A lysine sits on a loop at this binding site, offering a positive charge right beside a stretch of greasy helical surface. It belongs to our target, a Rap1a immunity protein domain-containing protein from Enterobacterales.

Here is the target sequence: MTGDKFLQAWTSKSNEQERLKADMYLLGVLDATEGKSWCHYQTLKTITLQEIIYSYFKKLPQVRLNERAASLIEEAITQHHPCK

And here is our starting minibinder, 93 residues long: SYKEVFLSKIEEYMGILARFKEILRNAPPEEVHEVSRGIRAIARILFFTGRSALMSAEAESDEGEALEEIFRELAETISEVEDEAREAEEAVQ

A model of the two together, with the target as the first chain:
Amino acid sequence: MTGDKFLQAWTSKSNEQERLKADMYLLGVLDATEGKSWCHYQTLKTITLQEIIYSYFKKLPQVRLNERAASLIEEAITQHHPCK
Amino acid sequence: SYKEVFLSKIEEYMGILARFKEILRNAPPEEVHEVSRGIRAIARILFFTGRSALMSAEAESDEGEALEEIFRELAETISEVEDEAREAEEAVQ
């Protein structure tokens, strides 16, 4: 799914099913990429994770929201928790 | 009602998190990293499913401030579990 579709689902106030799908998509991306592109998962707080992803997507130029959501999520978490 | 579903989920989740604290305290040193990783993964699921239930309950009710305070208790307890998991891993390094 594109970053725009992910963000729309993830922040939906009216569609719980789409919101939960986006939540699980996010957690799946983190599970697949942990220890590969981003590290130090022991210091990652879940409340911080929500802020990291939301802030990153809100700052993106509109044209970048056409990219794959998984890539954008990975980019966001890697910026805050890079591997050395 | 969505309010009843939300309150039931929070009660269940708080019980699970209390159990996680016990598991961390009793984990053998060689298992701490694996146990900690599993606990953090599940805590993330509890956070987002609880938040989603909150949003549905808020759409149905005018009691949003009271419901948000209850969710904040869950979020704080999750943070405590995450701190305990990190501290347990640091202690075995």

Nothing here has been through an assay; every structure and every effect on binding is a model's prediction.

That lysine is K45, and the binder meets it with helix 3. The binder's helix 2 runs from the target's Y41, across L27 and T46, to R19. Each mutant is built on the best design so far, which I call the template.

We begin with R51Y, S56R, S79Q and D83Y, which would seem to leave predicted affinity far lower. In the template, R51 hydrogen-bonds to the target's Q50, S56 to E16 and R19, and S79 to K45, which also forms a salt bridge with binder D83. The mutant cannot be placed reliably. Removing an acid beside a lysine while adding an arginine beside an arginine may spoil the charge match.

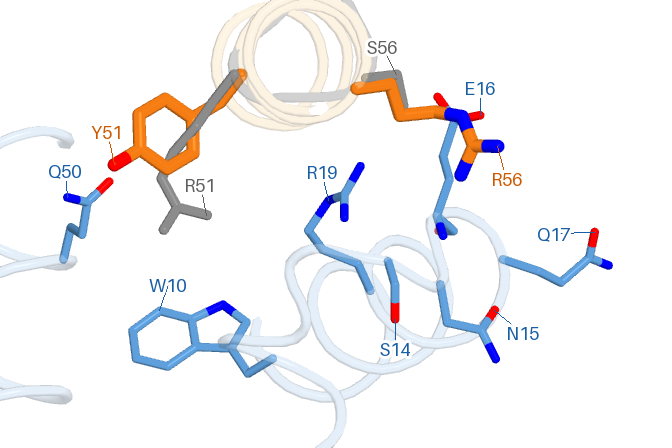
R51Y and S56R laid onto the earlier pose, with old side chains gray, new ones orange, and target residues, including E16, R19 and Q50, blue. Dashes in these pictures mark polar contacts in a single prediction; the text counts only contacts that most of the models share.

Versus the template, the mutant with R44K, F48I, S52Q and M55F is predicted to bind far worse. Along helix 2, R44 and F48 cover the target's L27 and T46, while S52 hydrogen-bonds to R19 and M55 leans against it. The new contacts are uncertain, but isoleucine may cover less than the ring, and the larger glutamine and phenylalanine may crowd R19.

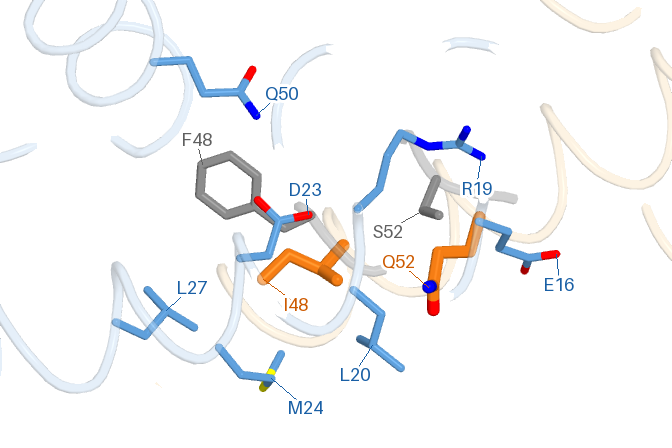
F48I and S52Q, with target residues R19, L20, D23 and L27.

With R40E, F47W and E82A, the modelled complex forms much less readily. R40 lies against the target's Y41 and Q42, F47 against T46 and I47, and E82 hydrogen-bonds to both backbone and side chain of T46. No dependable arrangement emerges for the mutant. Alanine cannot supply those bonds, though the charge reversal or the larger ring could matter as much.

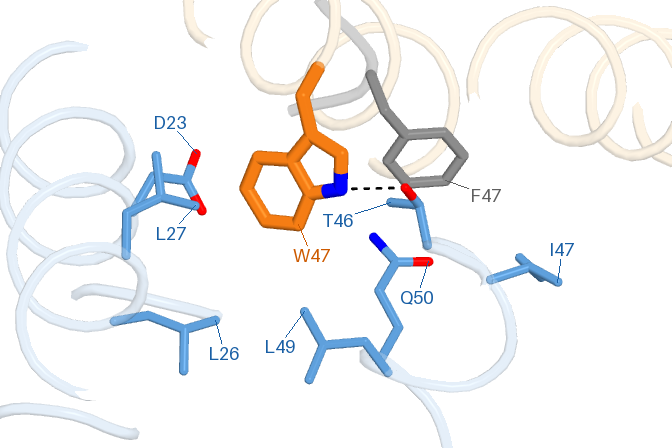
F47W, with target residues T46, I47 and Q50.

The computed verdict on F47A, F48M, R51S and S56T is sharply reduced binding. The adjacent phenylalanines normally cover the target's L27, T46, I47 and L49, with R51 and S56 making hydrogen bonds farther along. Losing both rings plausibly removes much of the buried surface, although the mutant's placement is too doubtful to confirm that.

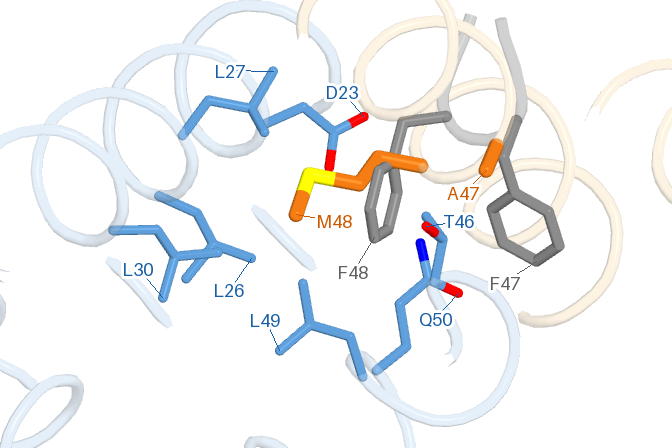
F48M and F47A, with target residues L27, T46 and L49.

Under I45V, F47I, A53V and M55E, predicted affinity moves steeply downward. I45 and A53 only graze the target, whereas F47 rests on its T46 and I47, and M55 on K13 and R19. Glutamate might look suited to those basic neighbours, yet the model finds no convincing fit. Perhaps the branched replacements sit poorly in helix 2.

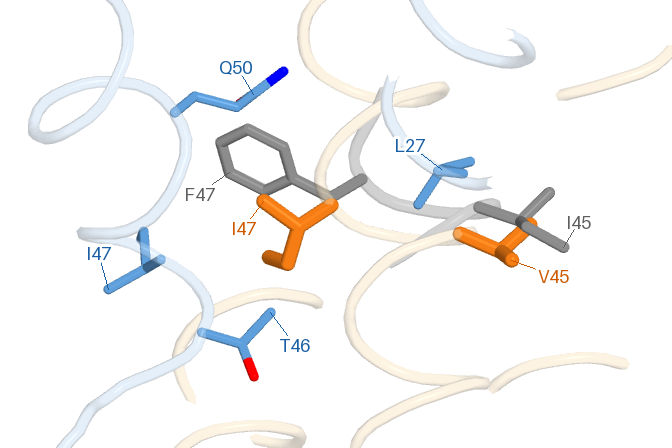
F47I and I45V, with target residues L27, T46 and I47.

The R40Y, R44V, F47S and A53K mutant is expected to bind the target far worse. The original arginines and phenylalanine together line the target's Y41, Q42, L27, T46 and I47, while A53 just brushes E16. We have no trustworthy new contacts, but valine and serine may be too short to maintain that lining.

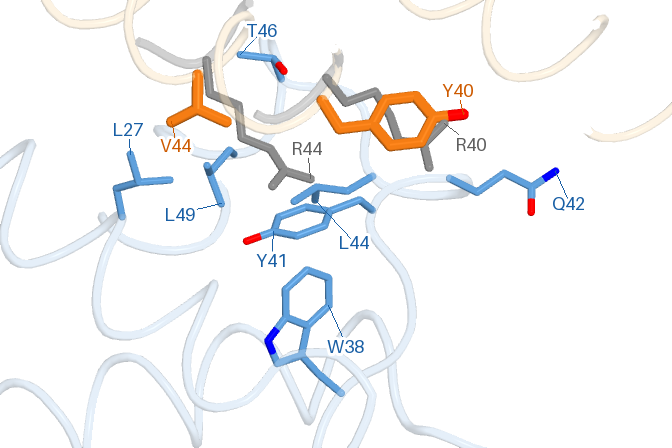
R44V and R40Y, with target residues L27, Y41, Q42 and T46.

It would seem that R40N, R44V, F48N and T49V leave modelled affinity much lower. T49 scarcely reaches the target's L20, but F48 nestles among D23, L27, T46 and L49, with the arginines packing alongside. How the mutant sits is unresolved; a small polar asparagine is probably a poor partner for those leucines.

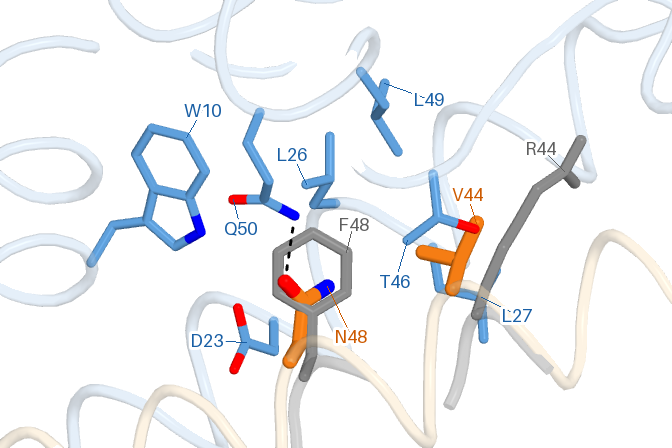
F48N and R44V, with target residues D23, L27, T46 and L49.

Compared with the template, R37M, R51D, S52D and M55S give far worse predicted binding. They replace side chains that hydrogen-bond to the target's Y41, Q50 and R19, and shorten the methionine lying along K13. No clear binding mode remains. The new aspartates may be repelled by the target's acidic E16 and D23.

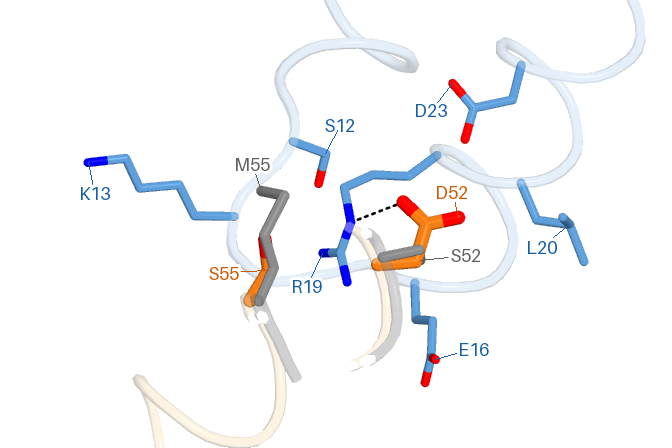
S52D and M55S, with target residues K13, E16, R19 and D23.

Upon Y2H, S56T, E84M and R86E, the complex is predicted to form more readily. On helix 3, R86 rests against the target's Q42, whereas E86 forms a salt bridge with K45, joining the binder's D83. T56 keeps the hydrogen bond to R19 but drops that to E16, and neither H2 nor M84 makes a lasting contact. Elsewhere, F48 loses touch with target T46, and S79 loses its bond to K45. Better charge pairing is a reasonable explanation, though no mutation is tested alone. This becomes our template.

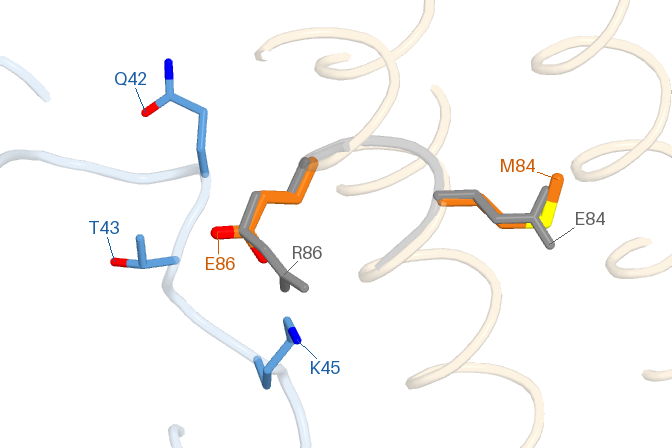
R86E and E84M, with target residues Q42, T43 and K45.

For R51Y, S52D, I78Y and S79V, the model's verdict is greatly reduced binding. In the new template, R51 hydrogen-bonds to the backbone of the target's W10 and forms a salt bridge with D23, while S52 holds R19. I78 and S79 only skim the surface. The mutant has no reliable placement, and I suspect the cost lies in removing a positive charge near D23 while adding a negative one.

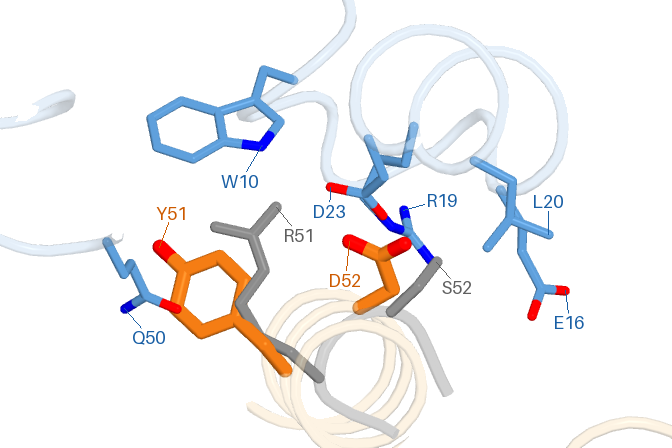
S52D and R51Y laid onto the earlier pose, with target residues W10, R19 and D23.

Under R37N, R40D, E82N and D83N, computed affinity falls a long way. R37 pairs with the target's E34, R40 bonds to the backbone of Q42, E82 to T46, and D83 pairs with K45. What replaces these contacts is unclear. Neutral asparagine cannot form salt bridges, which may loosen both helices at once.

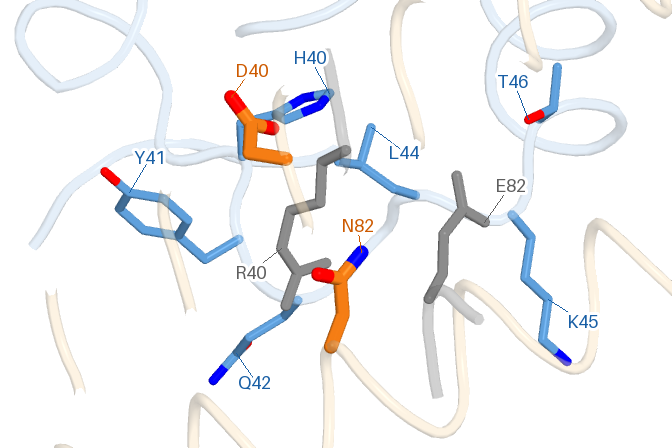
R40D and E82N, with target residues Y41, Q42, K45 and T46.

The R40T, F47I, F48I and E82Y mutant binds far worse in the prediction. The template's F48 reaches the target's W10, D23, L26, L27, L49 and Q50, with F47 packed next door. The model cannot settle on a complex. Being hydrophobic may not be enough for isoleucine to replace these rings, but the side chains bonding to the target's Q42 and T46 change too.

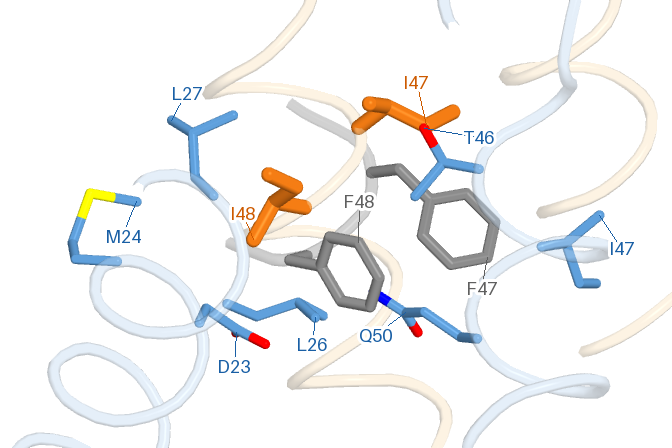
F48I and F47I, with target residues L26, L27, T46 and I47.

It would seem that R40G, A59P and S79T leave predicted affinity far higher. G40 gives up the arginine's contacts with the target's Y41 and Q42. P59 and T79, like their predecessors, merely brush K13 and I47. Meanwhile, the binder's R44 gains packing against Y41, F48 regains T46, and E89 loses a hydrogen bond to Y41. Removing a bulky side chain may let helix 2 settle more snugly, but the contacts hardly explain so large a gain, and we cannot single out one mutation. All three go forward in the template.

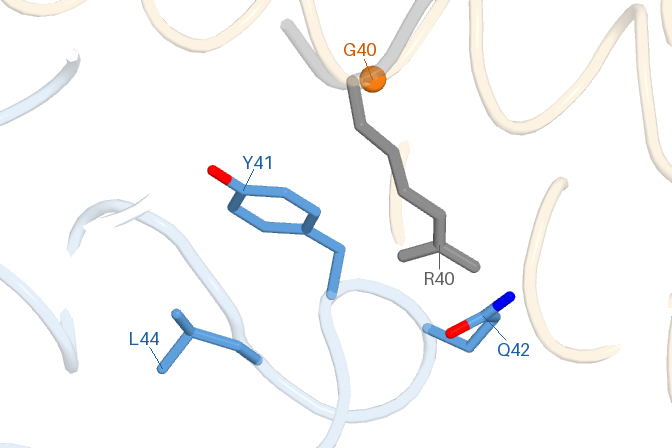
R40G, with target residues Y41, Q42 and L44.

Versus that template, the mutant with R44V, F47Y and R51S is computed to bind far worse. Here we can inspect the new contacts. V44 keeps the target's L27 and T46 and trades Y41 for L49, while Y47 keeps the phenylalanine's partners. S51 loses both W10 and D23 and hardly reaches Q50. The binder's R37 and A41 gain packing around Y41, but F48, S52 and M55 lose T46, L20 and T11 respectively. The missing arginine at 51 is a likely contributor, though it is not isolated.

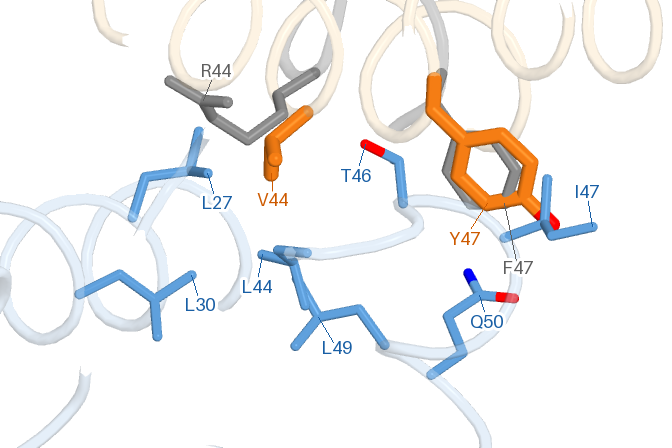
R44V and F47Y, with target residues L27, T46, I47 and L49.

With F48H, R51F and E89L, the predicted complex forms far less readily. F48 normally sits among the target's leucines, R51 pairs with D23, and E89 touches Q42. The new geometry is uncertain, but the chemistry looks mismatched: a polar ring for the greasy patch, and a greasy ring for the acid.

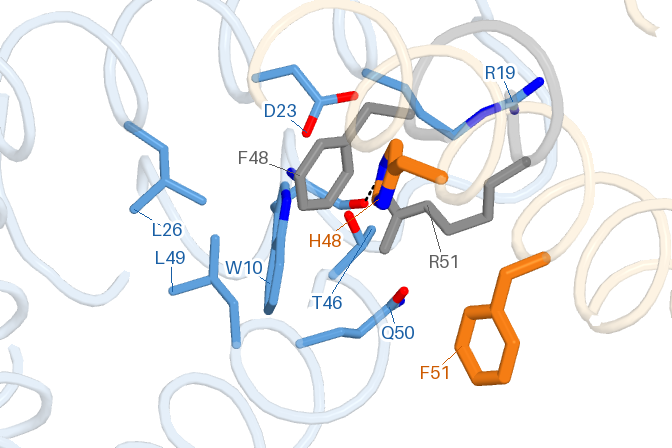
F48H and R51F, with target residues W10, D23, L26 and L49.

The verdict on R44E, F47Y and T56V is much weaker predicted binding. R44 spans the target's L27, Y41 and T46, F47 covers T46, I47 and Q50, and T56 hydrogen-bonds to R19. With no credible structure for the complex, we can only infer that glutamate suits that surface poorly, or that valine misses threonine's hydroxyl.

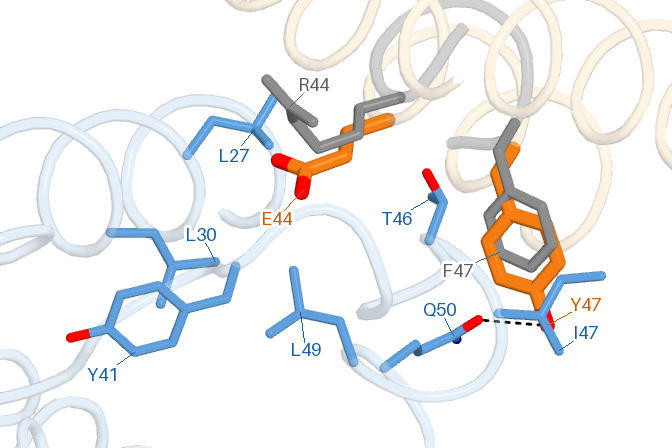
F47Y and R44E, with target residues L27, Y41, T46 and I47.

Under R44M, R51V, T56R and E86L, expected affinity drops sharply. Methionine might mimic R44's packing, but valine cannot pair with the target's D23, nor leucine with K45, and R56 puts a like charge where threonine bonds to R19. The mutant's position is again uncertain, so these remain possible causes.

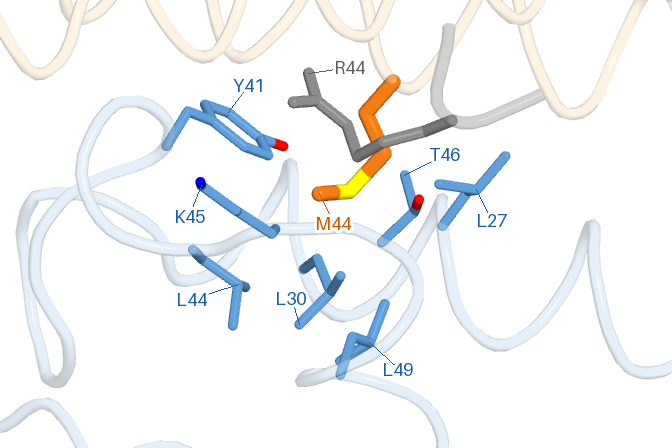
R44M, with target residues L27, Y41 and T46.

Our best design therefore carries Y2H, R40G, S56T, A59P, S79T, E84M and R86E. It is predicted to bind far better than the start, with a confidently modelled interface.

Its sequence is: SHKEVFLSKIEEYMGILARFKEILRNAPPEEVHEVSRGIGAIARILFFTGRSALMTAEPESDEGEALEEIFRELAETITEVEDMAEEAEEAVQ

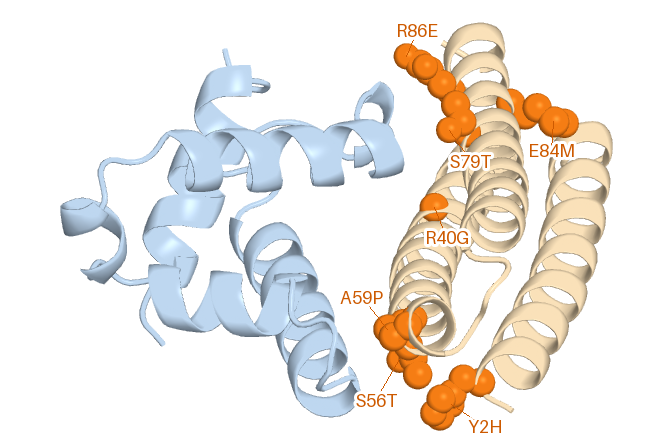
The whole final complex, with the target pale blue, the binder pale orange, and side chains that differ from the start as orange spheres.

So what does this target want? On helix 2, the predictions favor phenylalanines at 47 and 48, the first against the target's T46, I47 and Q50, the second among W10, L26, L27 and L49. They favor arginines on either side, with 44 lying across L27, Y41 and T46, and 51 reaching D23 and the backbone of W10. Around the target's R19, they retain small hydroxyl side chains at 52 and 56 and a methionine at 55. On helix 3, they favor acids: 82 to hydrogen-bond with T46, and 83 and 86 to pair with K45. Position 40 can do without a side chain, at least alongside P59 and T79.

The predictions argue against shrinking the central rings or making them polar, replacing the arginines at 44 and 51, crowding the target's R19, or stripping the acids from around K45. Because the mutations always come in groups, these are patterns across mutants, and the share of each position remains an inference.